Researcher: A phenylalanine on one of the target's helices stands out in a site rich in acidic residues. The target is a GCN5-like N-acetyltransferase from Bacillales, and the binder is a nanobody.

Target sequence: MLKVLKVVTDEQIQDAFNVRTKVFVEEQNVPSELEIDELEAEAAHFVLYNEGLPIGAGRFRVVDNYGKIERICVLKDQRKSGAGVLIMNAIEGYAKSFPLNLLKLNAQISAIPFYEKLGYTVVSSEFLDAGIPHKTMEKHI

Starting nanobody: QLQLVESGGGLVQAGGSMRLSCAASRNISGDWVGWHRQAPGKQRELVANILFQSISYADSVKGRFTISRDNTKNTVYLQMNSLKVEDTAVYYCAAADLTLLKKYWGQGTQVTVSS

Co-folded model of the target and the binder:
């Protein structure tokens, strides 16, 4: 059973960060010193479990009057159907508890179709982040 | 509530070393912990942070400063080597409870690097 939780325990936060390390640092070669930042303290963290195994993560923070979605990842061998959608649905559901009308994210180019199916639209030109092409996407809520 | 007490600051000659300690009133092994500094007339800046096994440093201190954690003492350290006059600042420890989205600050410890 796939289950997304907003982190409320130390074990859950450790699980989320282990998944982020495996995806961003080990798979995508993001320097480990860039993977965590001071914004961890401003974010709500989320973890996706498959039968109790942590397989996905993400974080959400309020920036001025919009919600920022970051660090969305799923372990490579778990990228079958629906996992990323479950994480996004949980984060968007949490975002509704705030008086926000806009969500933003920076998508790797290869992930743009995934976010488009969720109602996000591209609003920037291409830019590099850690050498990987990205575009900013938004969704009105 | 979380209390943080910094210690280990003082006067040191340029090129020297100093170790700061941040003692917490509870277990912080699941918390984000950061060392910040504020030099006179400047904004506070993050110099090092740790969460579990993930560590990062500001460019200005890479290779000279090392953050570490002692699980048995609820304490986070900042080892500062090859100190420069520019490192003179009040150093602050911060810890964030990521499950409650609350951040706590210590009172700070003065580090003065003389030429």
């Amino acid at each position: 059973m796939l289950k997304v939780l907003k982190v409320v325990t130390d074990e859950q936060i450790q699980d989320a960060f282990n998944v982020r390390t495996k995806v961003f640092v080990e798979e995508q070669n993001v320097p480990s010193e860039l993977e965590i930042d001071e914004l961890e303290a401003e974010a709500a963290h989320f973890v996706l479990y498959n039968e109790g195994l942590p397989i996905g993560a993400g974080r959400f923070r309020v920036v001025d009057n919009y919600g920022k979605i970051e660090r969305i990842c799923v372990l490579k061998d778990q990228r079958k159907s629906g996992a990323g959608v479950l994480i996004m649905n949980a984060i968007e559901g949490y975002a509704k508890s705030f008086p926000l009308n806009l969500l933003k994210l920076n998508a790797q180019i290869s992930a743009i179709p995934f976010y488009e199916k969720l109602g996000y639209t591209v609003v920037s030109s291409e830019f590099l982040d850690a050498g990987i092409p990205h575009k900013t996407m938004e969704k009105h809520i | 509530q979380l209390q943080l007490v910094e210690s280990g600051g003082g006067l040191v000659q340029a090129g020297g070393s100093m170790r700061l300690s941040c003692a917490a009133s509870r277990n912080i092994s699941g918390d984000w912990v950061g060392w910040h500094r504020q030099a006179p007339g400047k904004q506070r800046e993050l110099v090092a942070n740790i969460l579990f096994q993930s560590i990062s440093y500001a460019d200005s201190v890479k290779g000279r400063f090392t953050i570490s954690r002692d699980n048995t003492k609820n304490t986070v350290y900042l080892q500062m080597n090859s100190l420069k006059v520019e490192d003179t600042a009040v150093y602050y420890c911060a810890a964030a409870d990521l499950t409650l989205l609350k951040k706590y600050w210590g009172q700070g410890t003065q580090v003065t690097v003389s030429s």

How should I read the comparisons?

Modeller: Every structure and outcome here is computed, and none is measured. Numbering runs sequentially along each chain, without an antibody scheme.

Researcher: What does L101Q do in the binder's CDR3?

Modeller: The starting design has no reliable placement on the target, so Leu101's contacts are unknown. The replacement is predicted to strengthen binding and gives us the current lead. Gln101 hydrogen-bonds to the backbone of target Glu42 and Ala43, and rests against Ala43 and Ala44. Its amide probably anchors the loop through bonds a leucine side chain cannot make.

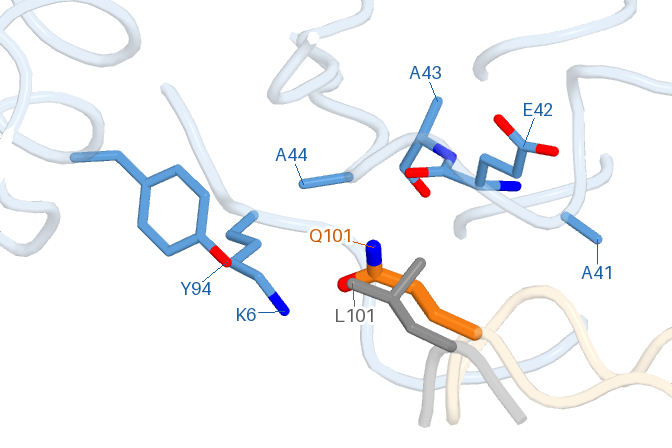
L101Q, with the old side chain gray, the new one orange, and target residues including Glu42, Ala43 and Ala44 blue. Here and below, any dashes link polar atoms that lie close in one sampled model; the text goes by what most predictions agree on, which may be fewer bonds.

Researcher: And L98Y, in the same loop?

Modeller: Leu98 sits against target Ile13, Glu40 and Ala41. The tyrosine variant is expected to be a much weaker binder, so leucine stays. The complex can no longer be modelled with confidence, perhaps because the ring is too large for that space.

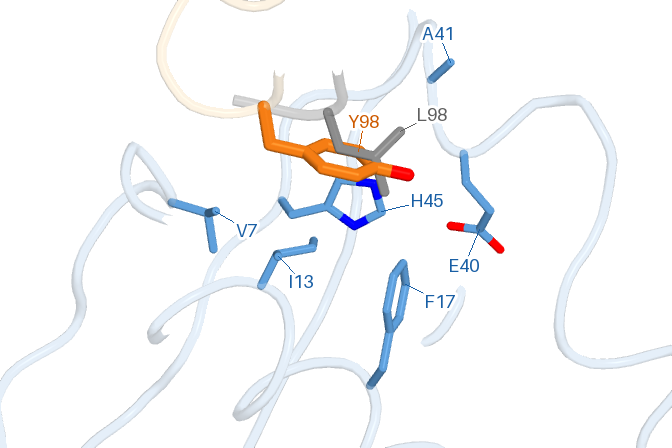
L98Y beside target Ile13, Phe17, Glu40 and Ala41.

Researcher: How does N49F fare in CDR2?

Modeller: Asn49 only grazes target Ile36. Phenylalanine is predicted to be harmless but no real help, and is not kept. It packs against target Ile36 and Asp37, while binder Ser56 loses contact with target Glu33, and binder Gln101 loses its bond to target Glu42. The gains and losses may cancel.

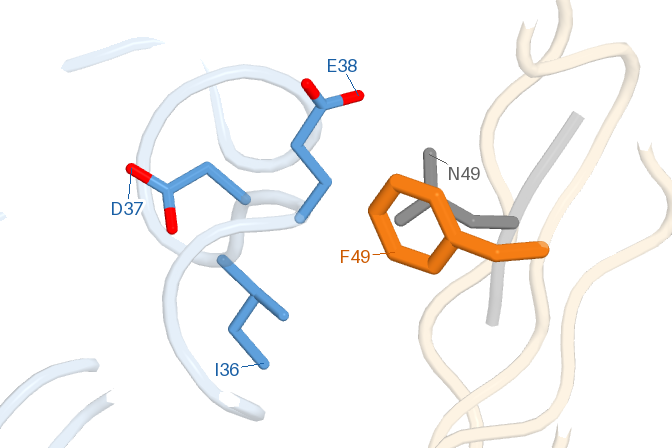
N49F beside target Ile36, Asp37 and Glu38.

Researcher: What about G30A in CDR1?

Modeller: Gly30 makes marginal contact with target Ile13. Alanine is predicted to be helpful and joins the current lead. It rests against target Asp10. The added methyl group may supply a little packing, and replacing a flexible glycine may also steady the loop.

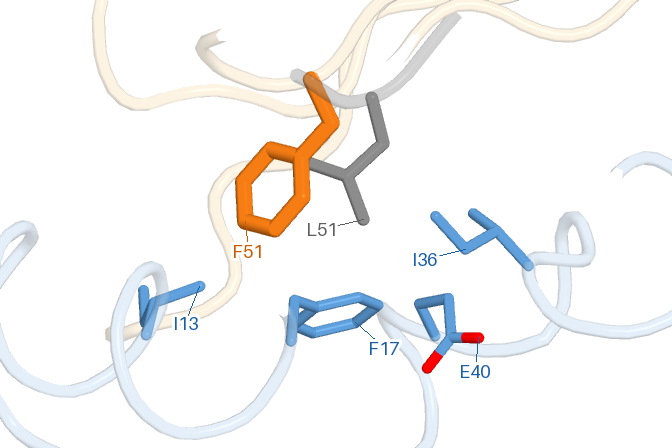
L51F, a separate replacement, beside target Ile13, Phe17, Ile36 and Glu40.



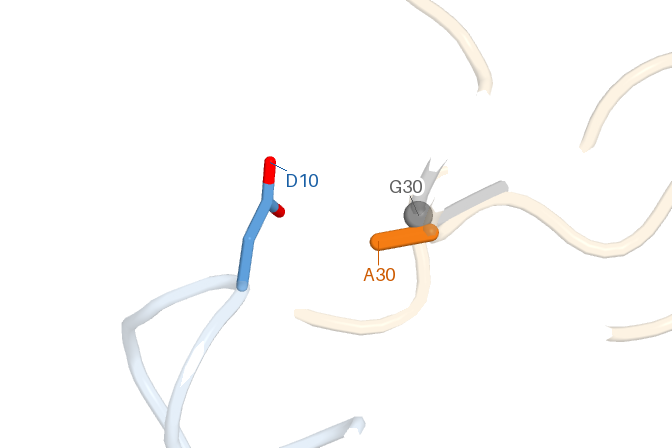
G30A beside target Asp10.

Researcher: The trial just before G30A is L51F, in CDR2. How does it compare with the lead at that point, which carries only L101Q?

Modeller: Leu51 lies against target Phe17, the helix phenylalanine, and Ile36, in a loop. The replacement is predicted to weaken binding greatly and is dropped. No dependable bound arrangement emerges, so there are no new contacts to read. A rigid ring plausibly crowds a hydrophobic spot that leucine already fits.

Researcher: With G30A/L101Q in place, what does S54L do?

Modeller: Ser54, in CDR2, touches target Phe17 and Ile36. The leucine variant is expected to be a stronger binder and becomes the current lead. Leu54 packs against target Glu35 and Ile36, probably burying more of that loop's nonpolar surface than a small, polar serine can.

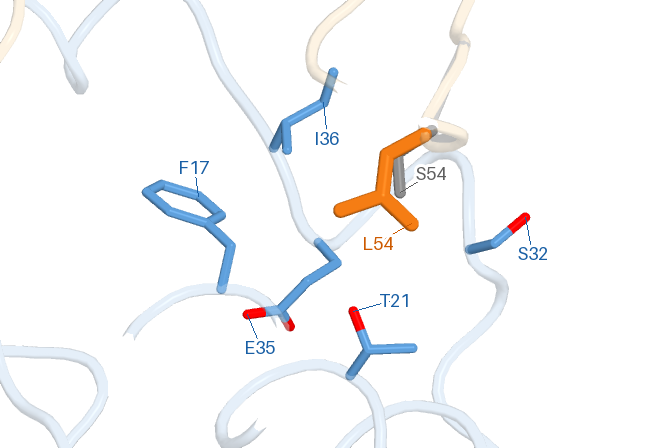
S54L near target Phe17, Ser32, Glu35 and Ile36.

Researcher: What happens with W32N in CDR1?

Modeller: Trp32 hydrogen-bonds to the backbone of target Asp37 and lies against Glu38 and Glu40. Asparagine is predicted to be very harmful, so tryptophan remains. Asn32 keeps the backbone bond but loses the packing, and several contacts shift elsewhere. This suggests that the broad indole surface matters, and that the hydrogen bond alone is not enough.

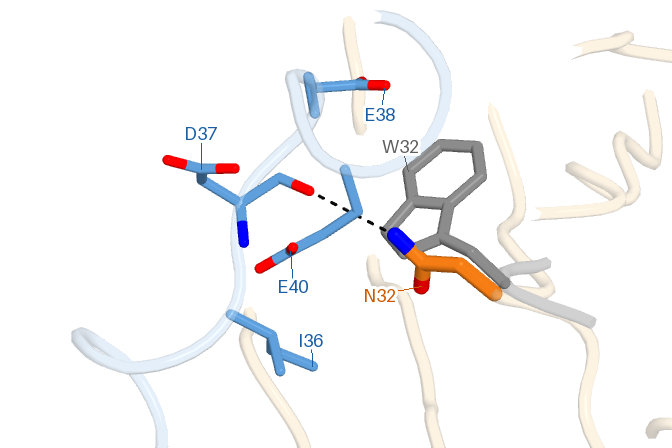
W32N beside target Asp37, Glu38 and Glu40.

Researcher: How about L51M?

Modeller: Leu51 still contacts target Phe17 and Ile36. Methionine is predicted to weaken binding and is not adopted. It reaches the same residues, but despite some gains elsewhere, target Glu38 loses a hydrogen bond with binder His36 and a salt bridge with binder Lys103. Together with the phenylalanine result, this suggests that leucine's branched shape matters as well as its hydrophobicity.

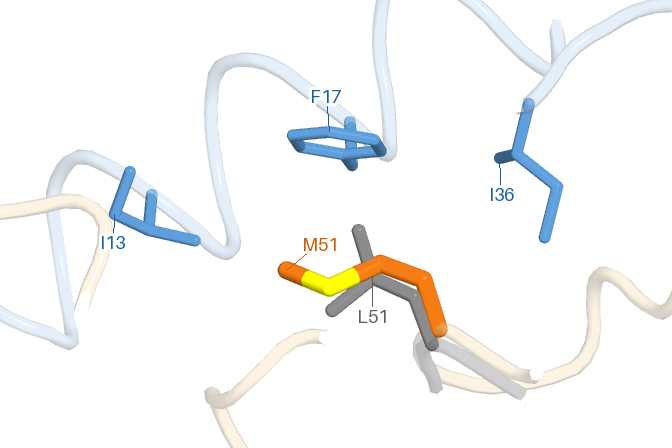
L51M beside target Ile13, Phe17 and Ile36.

Researcher: What does the L98P trial show?

Modeller: In the current lead, Leu98 nestles among target Ile13, Phe17, Glu40 and Ala41. With proline, the design is expected to be a far weaker binder, and it is set aside. Pro98 retains only Ile13, and binder Leu51 loses target Ile36. Proline probably lacks the reach to fill this space, and may distort CDR3.

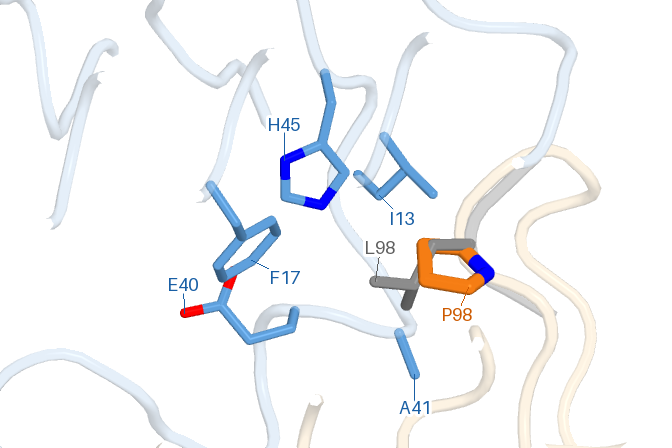
L98P among target Ile13, Phe17, Glu40 and Ala41.

Researcher: And A30H?

Modeller: Ala30 rests on target Asp10. Predicted binding is essentially unchanged, so alanine stays. His30 touches the same aspartate and finds no new partner. The position seems to tolerate a larger side chain without rewarding it.

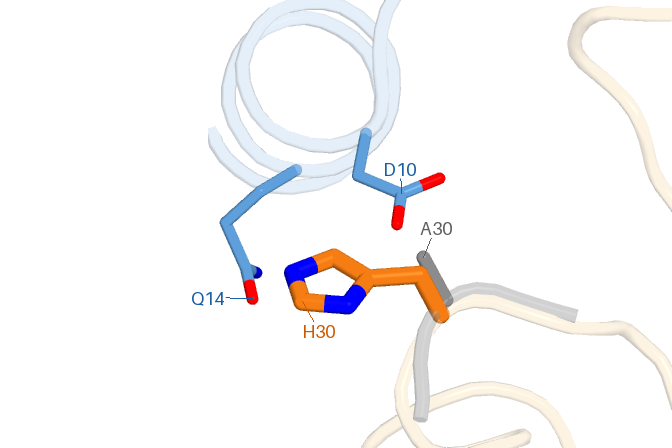
A30H near target Asp10 and Gln14.

Researcher: What is the effect of Q101D?

Modeller: Here Gln101 bonds to the backbone of target Glu42 and contacts Ala43 and Ala44. The replacement is predicted to weaken binding sharply, and glutamine is retained. Asp101 forms a salt bridge with target Lys6 but gives up those contacts. Aspartate is shorter, lacks the amide's hydrogen-bond donor and brings negative charge to an acidic surface, any of which could outweigh the new ion pair.

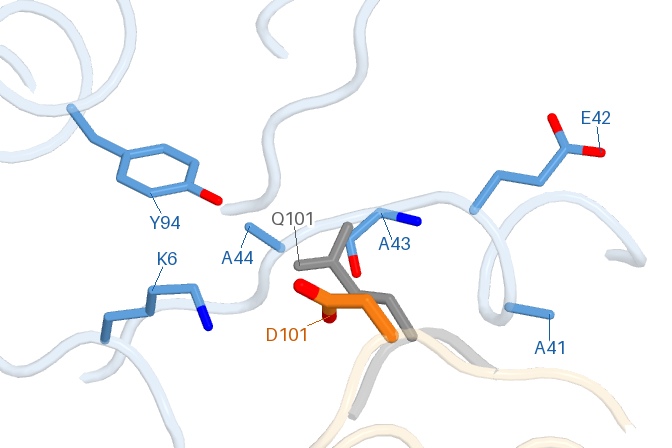
Q101D near target Lys6, Glu42, Ala43 and Ala44.

Researcher: How does L98S compare?

Modeller: Leu98's partners remain target Ile13, Phe17, Glu40 and Ala41. Serine is predicted to be very harmful, leaving the current lead as it is. Ser98 instead touches and hydrogen-bonds to target Asp10, and binder Lys103 loses its salt bridge with target Glu38. A small polar group apparently cannot make up for leucine's hydrophobic packing.

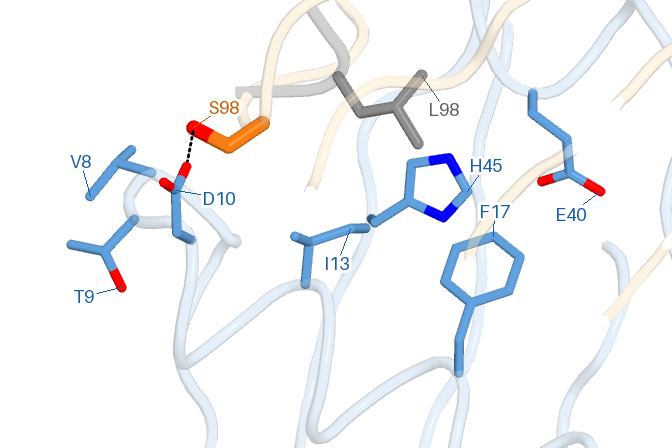
L98S near target Asp10, Ile13, Phe17 and Glu40.

Researcher: What about N49M?

Modeller: Asn49 now just brushes target Ile36 and Asp37. Methionine is predicted to strengthen binding and is carried forward. Met49 packs against both, and binder Ser56 gains a hydrogen bond to the backbone of target Glu33. Phenylalanine reaches the same partners without a benefit, so methionine's flexibility may let it fit with less disturbance. The two trials start from different leads, however, which limits that comparison.

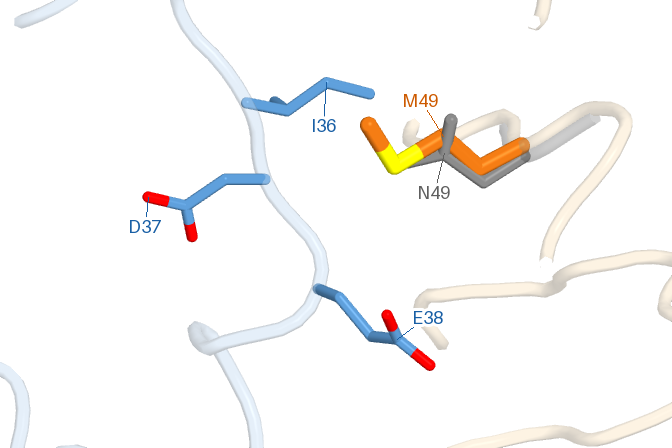
N49M beside target Ile36, Asp37 and Glu38.

Researcher: With Met49 in the binder, how does L98P fare?

Modeller: Leu98 again contacts target Ile13, Phe17, Glu40 and Ala41. Proline is predicted to weaken binding severely here too, and is not kept. Only the Ile13 contact survives, so the extra packing in CDR2 does not seem to compensate for the loss in CDR3.

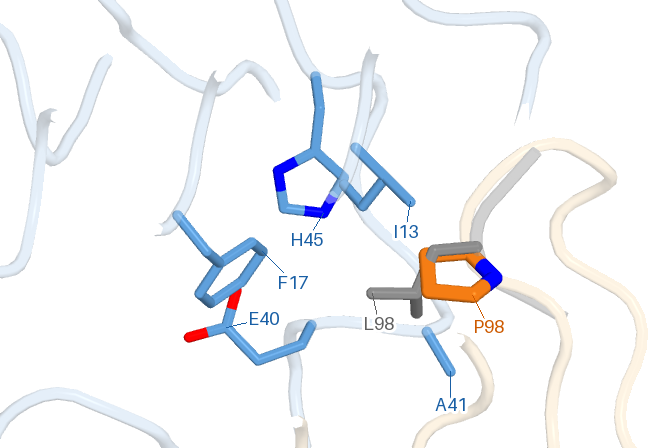
L98P with target Ile13, Phe17, Glu40, Ala41 and His45.

Researcher: And A96V in CDR3?

Modeller: Ala96 sits against target Ala41. The valine variant is expected to be a much weaker binder, so alanine remains. Val96 still touches that residue, but binder Leu98 loses target Phe17 and Ala41. The added bulk probably nudges the nearby leucine out of place.

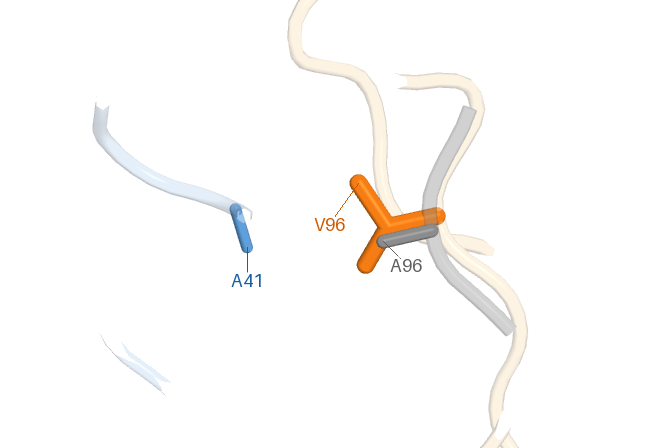
A96V beside target Ala41.

Researcher: Which design comes out best overall?

Modeller: The one carrying G30A/N49M/S54L/L101Q. It is expected to be a far stronger binder than the start, and its interface is modelled with confidence.

Its sequence: QLQLVESGGGLVQAGGSMRLSCAASRNISADWVGWHRQAPGKQRELVAMILFQLISYADSVKGRFTISRDNTKNTVYLQMNSLKVEDTAVYYCAAADLTLQKKYWGQGTQVTVSS

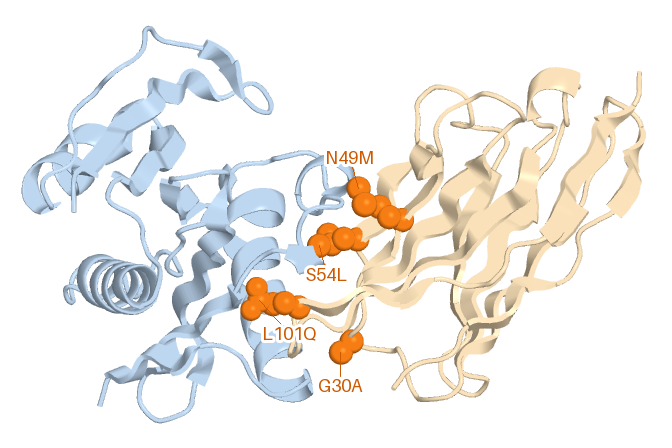
The final complex, with the target pale blue, the binder pale orange and the G30A/N49M/S54L/L101Q side chains as orange spheres.

Researcher: What does this target want from a binder?

Modeller: The predictions favor closely fitted hydrophobic side chains over target Ile13, Phe17 and Ile36. Binder Leu98 and Leu51 outrank every alternative tried. Binder Phe52 also covers Ile13 and Phe17, although no trial tests it. Flexible Met49 and nonpolar Leu54 extend the binder's packing around target Ile36, with Leu54 also reaching target Ser32 in this design.

Along the target's acidic stretch, they favor hydrogen bonds to the backbone: binder Gln101 to Glu42 and Ala43, binder Ser56 to Glu33, and binder Trp32 to Asp37, backed by its broad ring. Binder position 96 does better with alanine than valine, while position 30 accepts alanine or histidine.

In the binder, the predictions argue against aromatic rings at 51 or 98, methionine at 51, proline or serine at 98, asparagine at 32 and aspartate at 101. Even a new hydrogen bond or salt bridge can be a poor trade when it costs established packing.